# Reading a nanobody interface on HI_1656, swap by swap

A tryptophan on a helix is the landmark of this site on HI_1656, a UPF0102 protein from Pasteurellales. The site also offers leucines, a phenylalanine and several acidic side chains.

Target sequence: MFSLKRQQGASFEHQARLFLESKGLIFIAANQNFKCGELDLIMNDKETIVFVEVRQRSHSAYGSAIESVDWRKQQKWLDAANLWLAKQNMSLEDANCRFDLIAFGKTPQDIQWIPNFLD

Starting binder, a 121-residue nanobody: QVQLQESGGGLVQAGGSLRLSCTTSGFKRSNLPVSWFRQAPGEEREFVGAIGRSGGGTDYADSVKGRFTISRDNAKNTFYLQMNSLKTEDTAVYYCARRVYSPGLPAKDVWGQGTQVTVSS

The two are predicted to dock like this:
């Protein structure tokens, strides 16, 4: 069947998708897995491909202290994005793309969207 | 042909400061992350810090936090490592690197030739 953690993760990713669709973004793909890393959610914002990381905040009260992506995690995210882009005959060198974060608190209504999180 | 070239290394006394430069050329996109590494004799190359896409977020090794600052000048395709409060353990060859993402090829790191920093006591 499924574990509680797996079910909760899938629920947040689905809620992130619905939230972004309500903002006018168009769904492309979810849960793309590569040896080097994973892509949670991929959306289209007009002419921009948006790679979205979906996570739950470790503390609901730390505002600008959302956990940053360290260099190793950033490299894995970029490498996975490039592998996905390669399937579209593109690369990070060519593609018009960005990397967004969606962070949930304790409920799906406690949502924070940070566009261009890696910029 | 893509290239990175470090400069600005030299001899400096402990407690002093030094600014390294990394000039990039031949890349199609100027806004991808650039990282700094260093290698002391007999040691493995170790991460020093990195600057994110478009010059956004920075990340630093614990050993250099608060002392080193990375910045970029996109108009000059140049990245800087400002090193303050230098210690003798900062003595190393310093390298800049950027991952290259070519269509149909595995991602690979491209490195500069390195610049020597020597911190005397």
């Amino acid at each position: 069947m499924f574990s509680l953690k797996r079910q909760q993760g899938a629920s947040f990713e689905h809620q992130a998708r619905l939230f972004l669709e309500s903002k006018g973004l168009i769904f492309i793909a979810a849960n793309q897995n590569f040896k080097c890393g994973e892509l949670d959610l991929i959306m289209n914002d007009k002419e921009t491909i948006v790679f979205v990381e979906v996570r739950q905040r470790s503390h609901s009260a730390y505002g600008s202290a959302i956990e940053s992506v360290d260099w190793r995690k950033q490299q894995k995210w970029l490498d996975a994005a490039n592998l996905w882009l390669a399937k579209q005959n593109m690369s990070l060198e060519d593609a018009n793309c960005r990397f967004d974060l969606i962070a949930f608190g304790k409920t799906p209504q406690d949502i924070q969207w940070i566009p261009n999180f890696l910029d | 042909q893509v290239q990175l070239q470090e400069s600005g290394g030299g001899l400096v006394q402990a407690g002093g400061s030094l600014r390294l430069s990394c000039t990039t050329s031949g890349f199609k996109r100027s806004n991808l992350p650039v990282s700094w590494f260093r290698q002391a004799p007999g040691e493995e190359r170790e991460f020093v810090g990195a600057i994110g896409r478009s010059g956004g977020g920075t990340d630093y090794a614990d050993s250099v936090k608060g002392r080193f600052t990375i910045s970029r000048d996109n108009a000059k395709n140049t990245f800087y490592l400002q090193m303050n409060s230098l210690k003798t353990e900062d003595t190393a060859v310093y390298y800049c690197a950027r991952r290259v993402y070519s269509p149909g090829l595995p991602a690979k790191d491209v490195w500069g030739q390195g610049t020597q920093v020597t911190v005397s006591s």

Every structure and binding outcome here is computed, with no experiment behind it. Numbering is sequential along each chain, not by an antibody scheme.

At the start, binder F47, A50 and D59 surround that tryptophan, target W71. Binder Y101 lies against target L78, D79, N82 and L92, while binder R29 hydrogen-bonds to the target's L92–A95 loop. Binder R53, R98 and R99 form salt bridges with target D119, E93 and D79, respectively.

## Design 1

Assume R53→K + V100→Y is introduced. Is binding predicted to drop?

No, it is predicted to rise, and both swaps carry forward. In CDR2, lysine keeps the salt bridge to target D119, trades packing against F99 for L118, and hydrogen-bonds through its backbone to Q74. In CDR3, tyrosine rests against target E93, which valine only grazes. Either swap could be responsible.

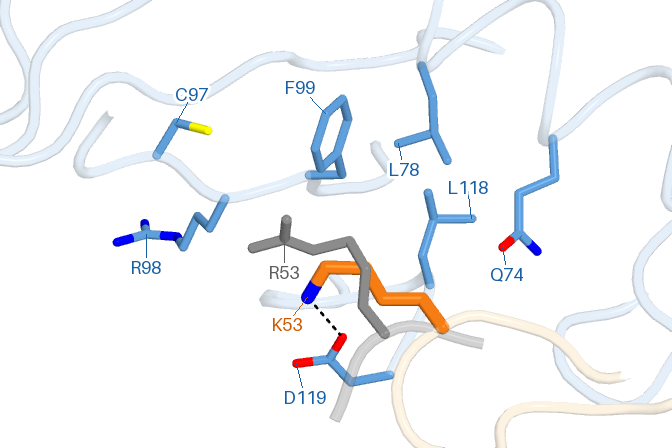
Binder R53→K near target Q74, F99, L118 and D119, with the old side chain gray, the new one orange and target residues blue. Each close-up shows one of several predicted models, with close polar atoms joined by dashes; a bond that most other predictions lack is treated as absent in the text.

## Design 2

Should I expect R98→Y + Y100→H to leave binding intact?

No, expect it to be far weaker than in design 1. These CDR3 swaps remove the arginine that pairs with target E93 and the tyrosine beside it. Losing the charge pair may matter, but the variant cannot be placed reliably.

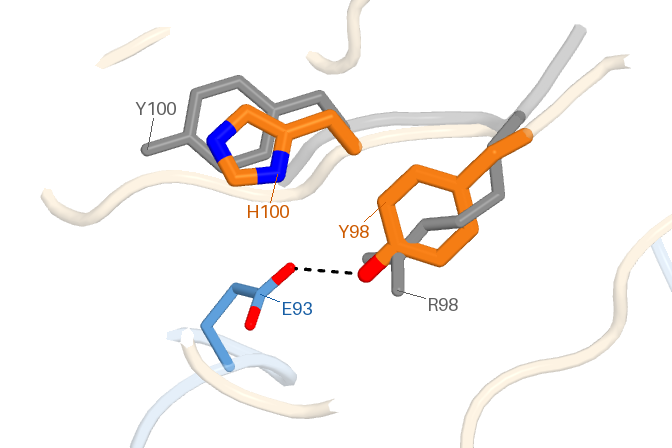
Binder R98→Y + Y100→H beside target E93.

## Design 3

Should R29→W + Y100→F bind worse than the best design so far?

Yes, predicted binding is much worse, so design 1 stays. In CDR1, tryptophan keeps the hydrogen bond to target L92's backbone and reaches C97, but loses arginine's bonds to E93 and A95. Phenylalanine still meets target E93, while binder Y101 loses a backbone bond there. Fewer bonds to this loop may explain the drop.

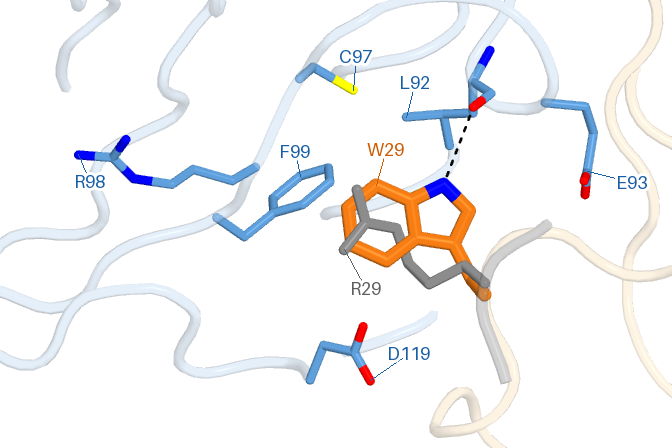
Binder R29→W near target L92, E93 and C97, with the old binder laid onto the new pose.

## Design 4

Is K28→H + R99→Y affinity-enhancing, affinity-reducing or neutral?

Strongly reducing, by prediction, and neither swap is kept. Binder K28 in CDR1 and R99 in CDR3 form salt bridges with target D94 and D79. Their largely uncharged replacements plausibly suit these acids less well, though no dependable pose emerges.

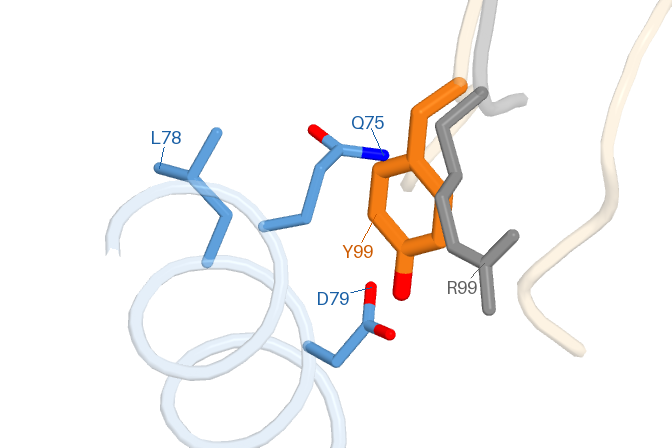
Binder R99→Y near target Q75, L78 and D79, laid onto the earlier design's pose.

## Design 5

If the best design so far acquires P33→H + Y101→V, which way does binding move?

Sharply downward in the prediction, leaving design 1 ahead. Binder P33 in CDR1 and Y101 in CDR3 both lean on target L78, and the tyrosine hydrogen-bonds to target D79. Valine has neither its reach nor its hydroxyl, and histidine is bulkier than proline. The new contacts are uncertain.

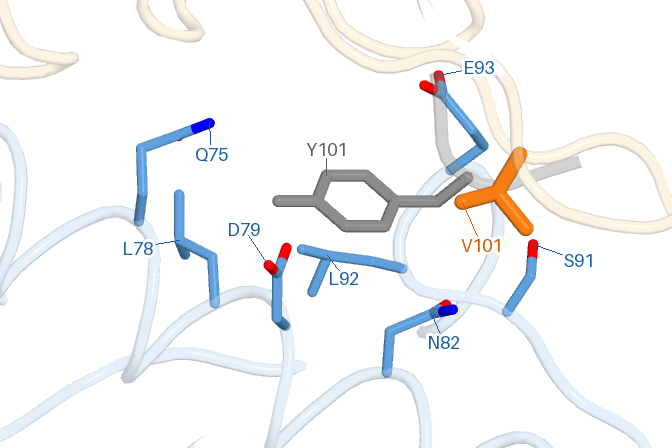
Binder Y101→V near target L78, D79, N82 and L92, laid onto the earlier design's pose.

## Design 6

Suppose R29→Y + P103→H is introduced. Is binding predicted to fall?

Yes, steeply, so design 1 remains. Tyrosine lies against target L92 and E93 but retains only the bond to A95 from arginine's network. In CDR3, histidine exchanges proline's packing against target S91 for glancing contacts. Both may loosen the hold on this loop.

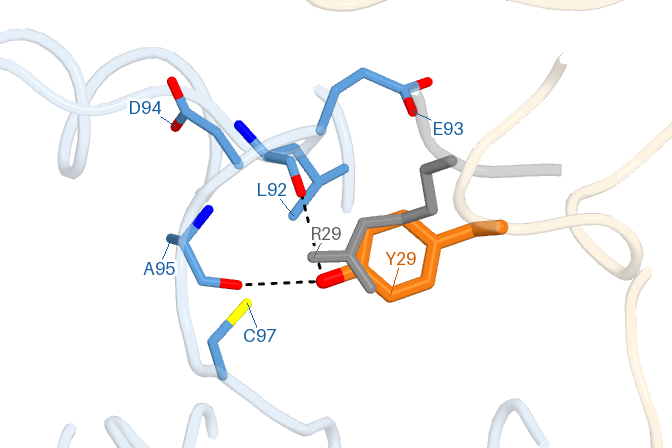
Binder R29→Y beside target L92, E93 and A95.

## Design 7

Should I expect K53→W + S102→G to change binding?

Yes, predicted binding improves, and both swaps carry forward. Tryptophan replaces the salt bridge to target D119 with a hydrogen bond and spreads over L78, F99 and L118, a hydrophobic patch suited to a broad ring. Glycine hardly meets the target, but nearby binder L105 gains contact with target L83 and A86. The credit cannot be divided.

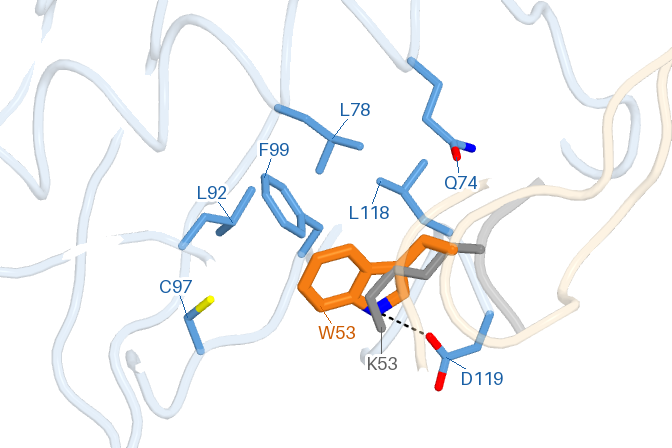
Binder K53→W among target L78, F99, L118 and D119.

## Design 8

Does R29→H + R99→T enhance affinity, reduce it or neither?

It greatly reduces predicted affinity relative to design 7. The arginines supply hydrogen bonds to the target's L92–A95 loop and a salt bridge to its D79. Shorter side chains probably cannot span those distances, although no trustworthy pose shows this.

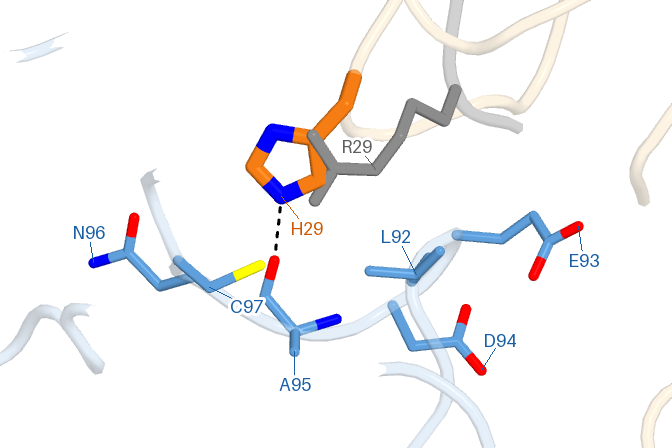
Binder R29→H beside target L92, E93, D94 and A95.

## Design 9

Is L32→Y + G102→S likely to bind worse than the best design so far?

Yes, it is predicted to bind worse, so design 7 stays. In CDR1, tyrosine gives up leucine's contact with target L78 and bonds to the backbone of L92 and E93. Meanwhile binder K28 loses its salt bridge to target D94, and binder L105 leaves target L83. Added hydrogen bonds may not repay such losses.

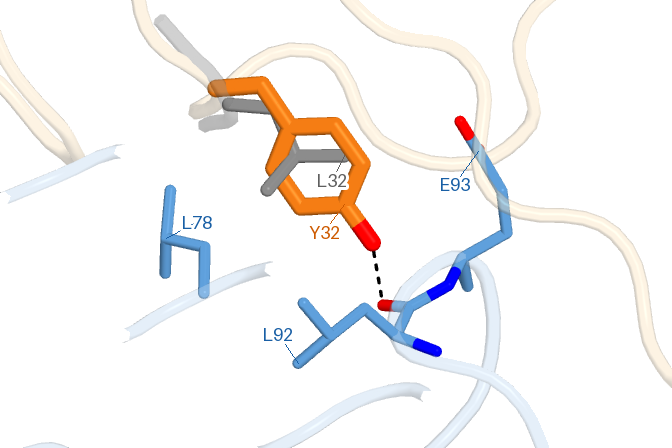
Binder L32→Y near target L78, L92 and E93.

## Design 10

Where would binding move with G55→A + G102→S?

Probably nowhere: the prediction is about level, and design 7 is retained. Neither new residue holds a steady target contact. Binder F37 gains contact with target W71, while binder L105 loses L83. Since serine is tolerated here, L32→Y looks the likelier cost in design 9.

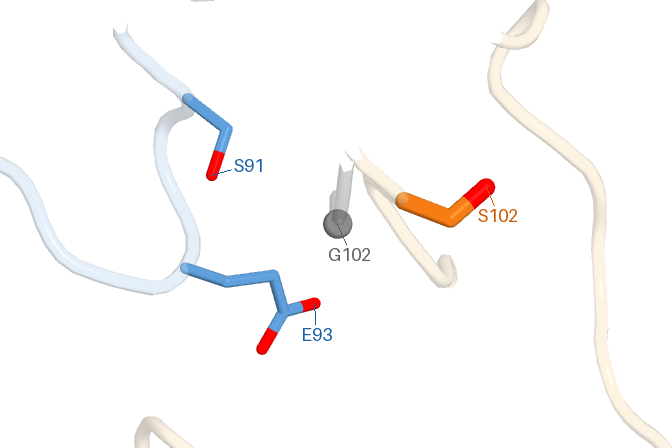
Binder G102→S near target S91 and E93.

## Design 11

Assume G57→L + Y100→D is introduced. Is binding predicted to weaken?

No, it is predicted to strengthen, and both swaps carry forward. In CDR2, glycine only brushes target V69, whereas leucine settles against W71. Aspartate puts a negative charge near target E93, normally unfavorable, and binder K28 loses its salt bridge. The hydrophobic contact may outweigh these costs, but neither swap is tested alone.

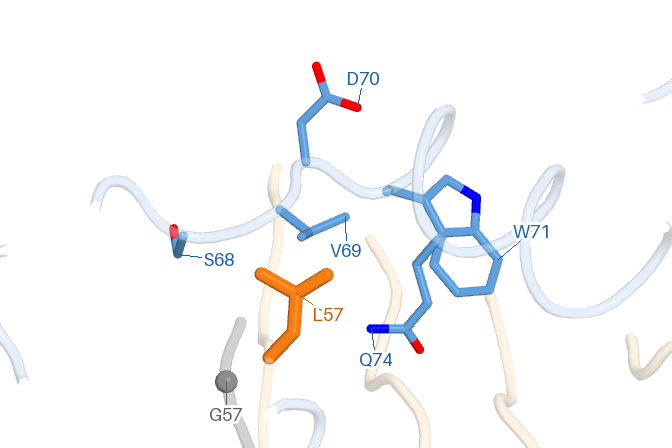
Binder G57→L beside target V69, D70 and W71.

## Design 12

Should I expect Y101→V + A107→F to preserve binding or alter it?

Expect a large fall from design 11. Valine again removes the ring lying against target L78, D79 and N82. Phenylalanine adds CDR3 bulk where alanine scarcely reaches target N82. Without a reliable pose, their effects remain unresolved.

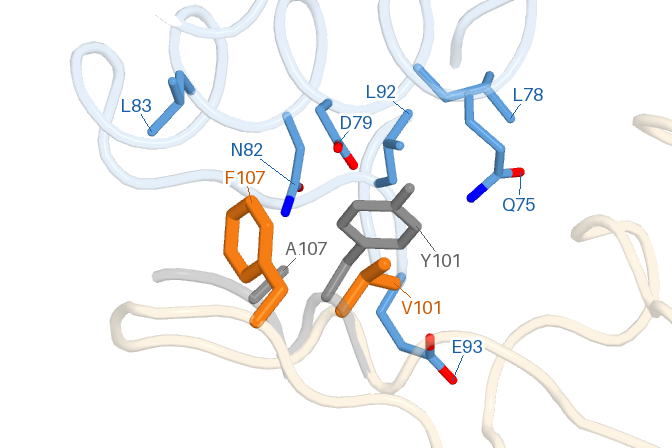
Binder Y101→V + A107→F near target L78, D79, N82 and L83.

## Design 13

Should G55→P + L105→G bind worse than the best design so far?

Yes, far worse by prediction, so both are dropped. Glycine makes a backbone hydrogen bond to target N82 but forfeits leucine's packing against L83 and A86. Proline may distort CDR2, where binder W53 loses target L92 and binder S54 loses target D119.

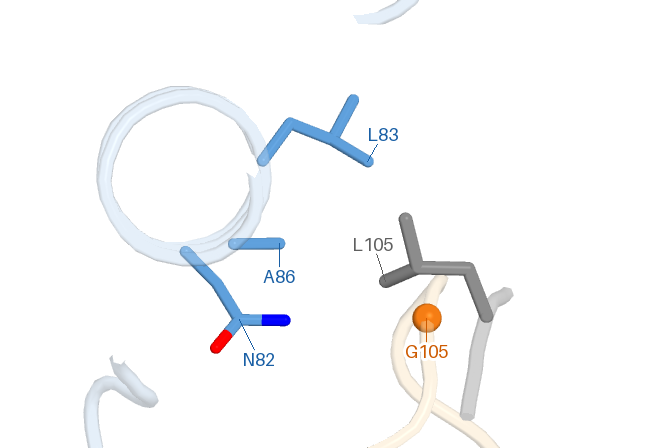
Binder L105→G beside target N82, L83 and A86.

## Design 14

How does S54→K + G102→F classify: enhancing, reducing or neutral?

About neutral for predicted affinity, so design 11 stays. Lysine touches target D119 as serine does, without forming a salt bridge. Phenylalanine, like glycine, only skims target E93. Extra charge and bulk seem to add little without a partner to engage.

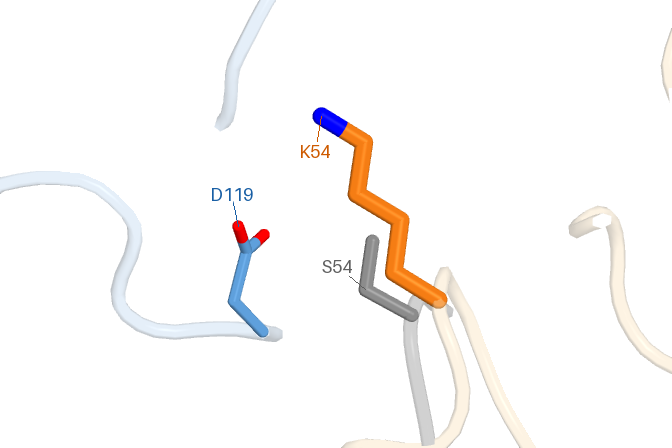
Binder S54→K beside target D119.

## Design 15

If the best design so far gains K28→H + G56→K, where does binding go?

Far downward, the prediction says, and neither swap is kept. Binder K28 rests against target E93, while binder G56 sits at the edge of target L118 and D119. Lysine might crowd that part of CDR2, but the pose is uncertain and the old contacts do not explain so large a loss.

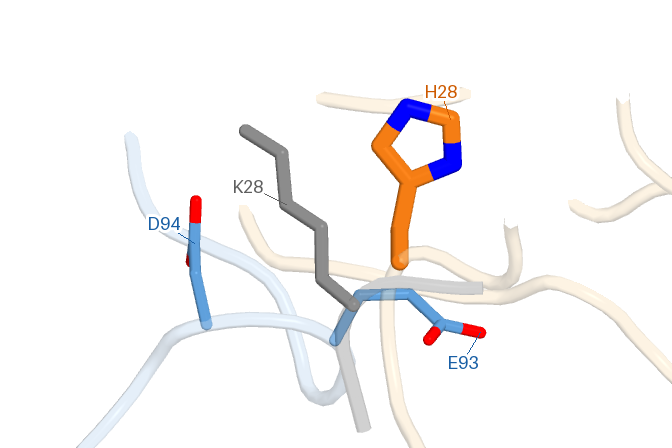
Binder K28→H near target E93 and D94, laid onto the earlier design's pose.

## Design 16

Suppose K28→L + Y101→H is introduced. Is binding predicted to drop?

Yes, heavily. Leucine removes a positive charge beside target E93. Histidine is aromatic but smaller than tyrosine, and may be unable to both cover the target's helix and bond to its D79. No convincing pose tests that idea.

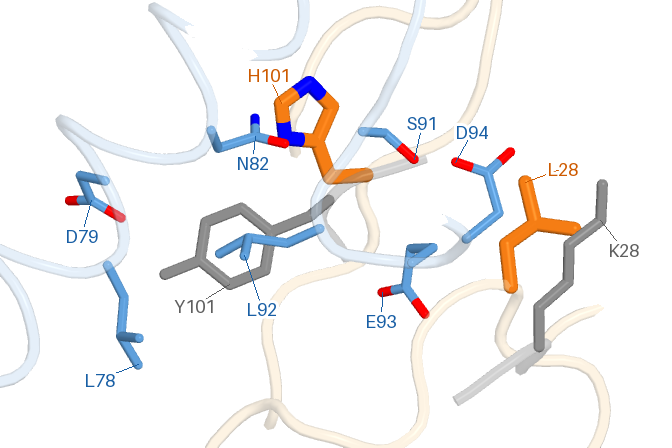
Binder K28→L + Y101→H near target L78, D79, N82 and E93, laid onto the earlier design's pose.

## What does this target want from a binder?

Design 11 is the best overall, predicted to bind far better than the start, with a confidently modelled interface. Its net swaps are R53→W + G57→L + V100→D + S102→G.

Final sequence: QVQLQESGGGLVQAGGSLRLSCTTSGFKRSNLPVSWFRQAPGEEREFVGAIGWSGGLTDYADSVKGRFTISRDNAKNTFYLQMNSLKTEDTAVYYCARRDYGPGLPAKDVWGQGTQVTVSS

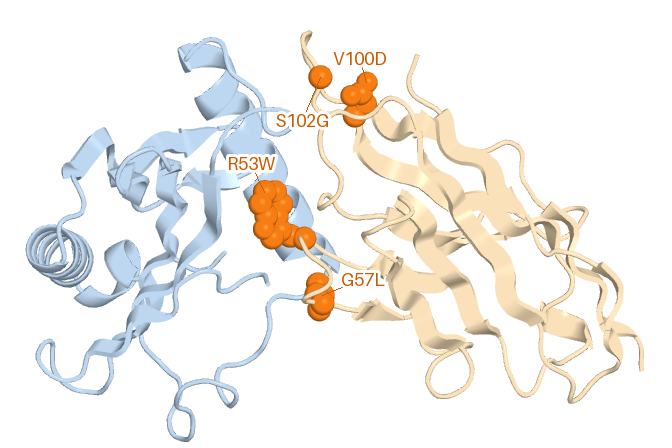
The final complex, target pale blue and binder pale orange, with side chains that differ from the start as orange spheres.

The predictions favor hydrophobic cover in three places: binder P33, F47, A50 and L57 around target W71, a broad ring at binder 53 over target L78, F99 and L118, and binder L105 against target L83 and A86. They also favor tyrosine at binder 101, arginine at binder 29 for the target's loop backbone, and binder R98 and R99 opposite target E93 and D79. Every design replacing binder K28 fares much worse.

Binder positions 54 and 102 appear tolerant, and 100 accepts even an acid. The predictions discourage shrinking binder Y101 or L105, putting tyrosine at 32, or removing the basic side chains at 28, 29, 98 and 99. Because the swaps come in pairs, each single-position preference remains an inference.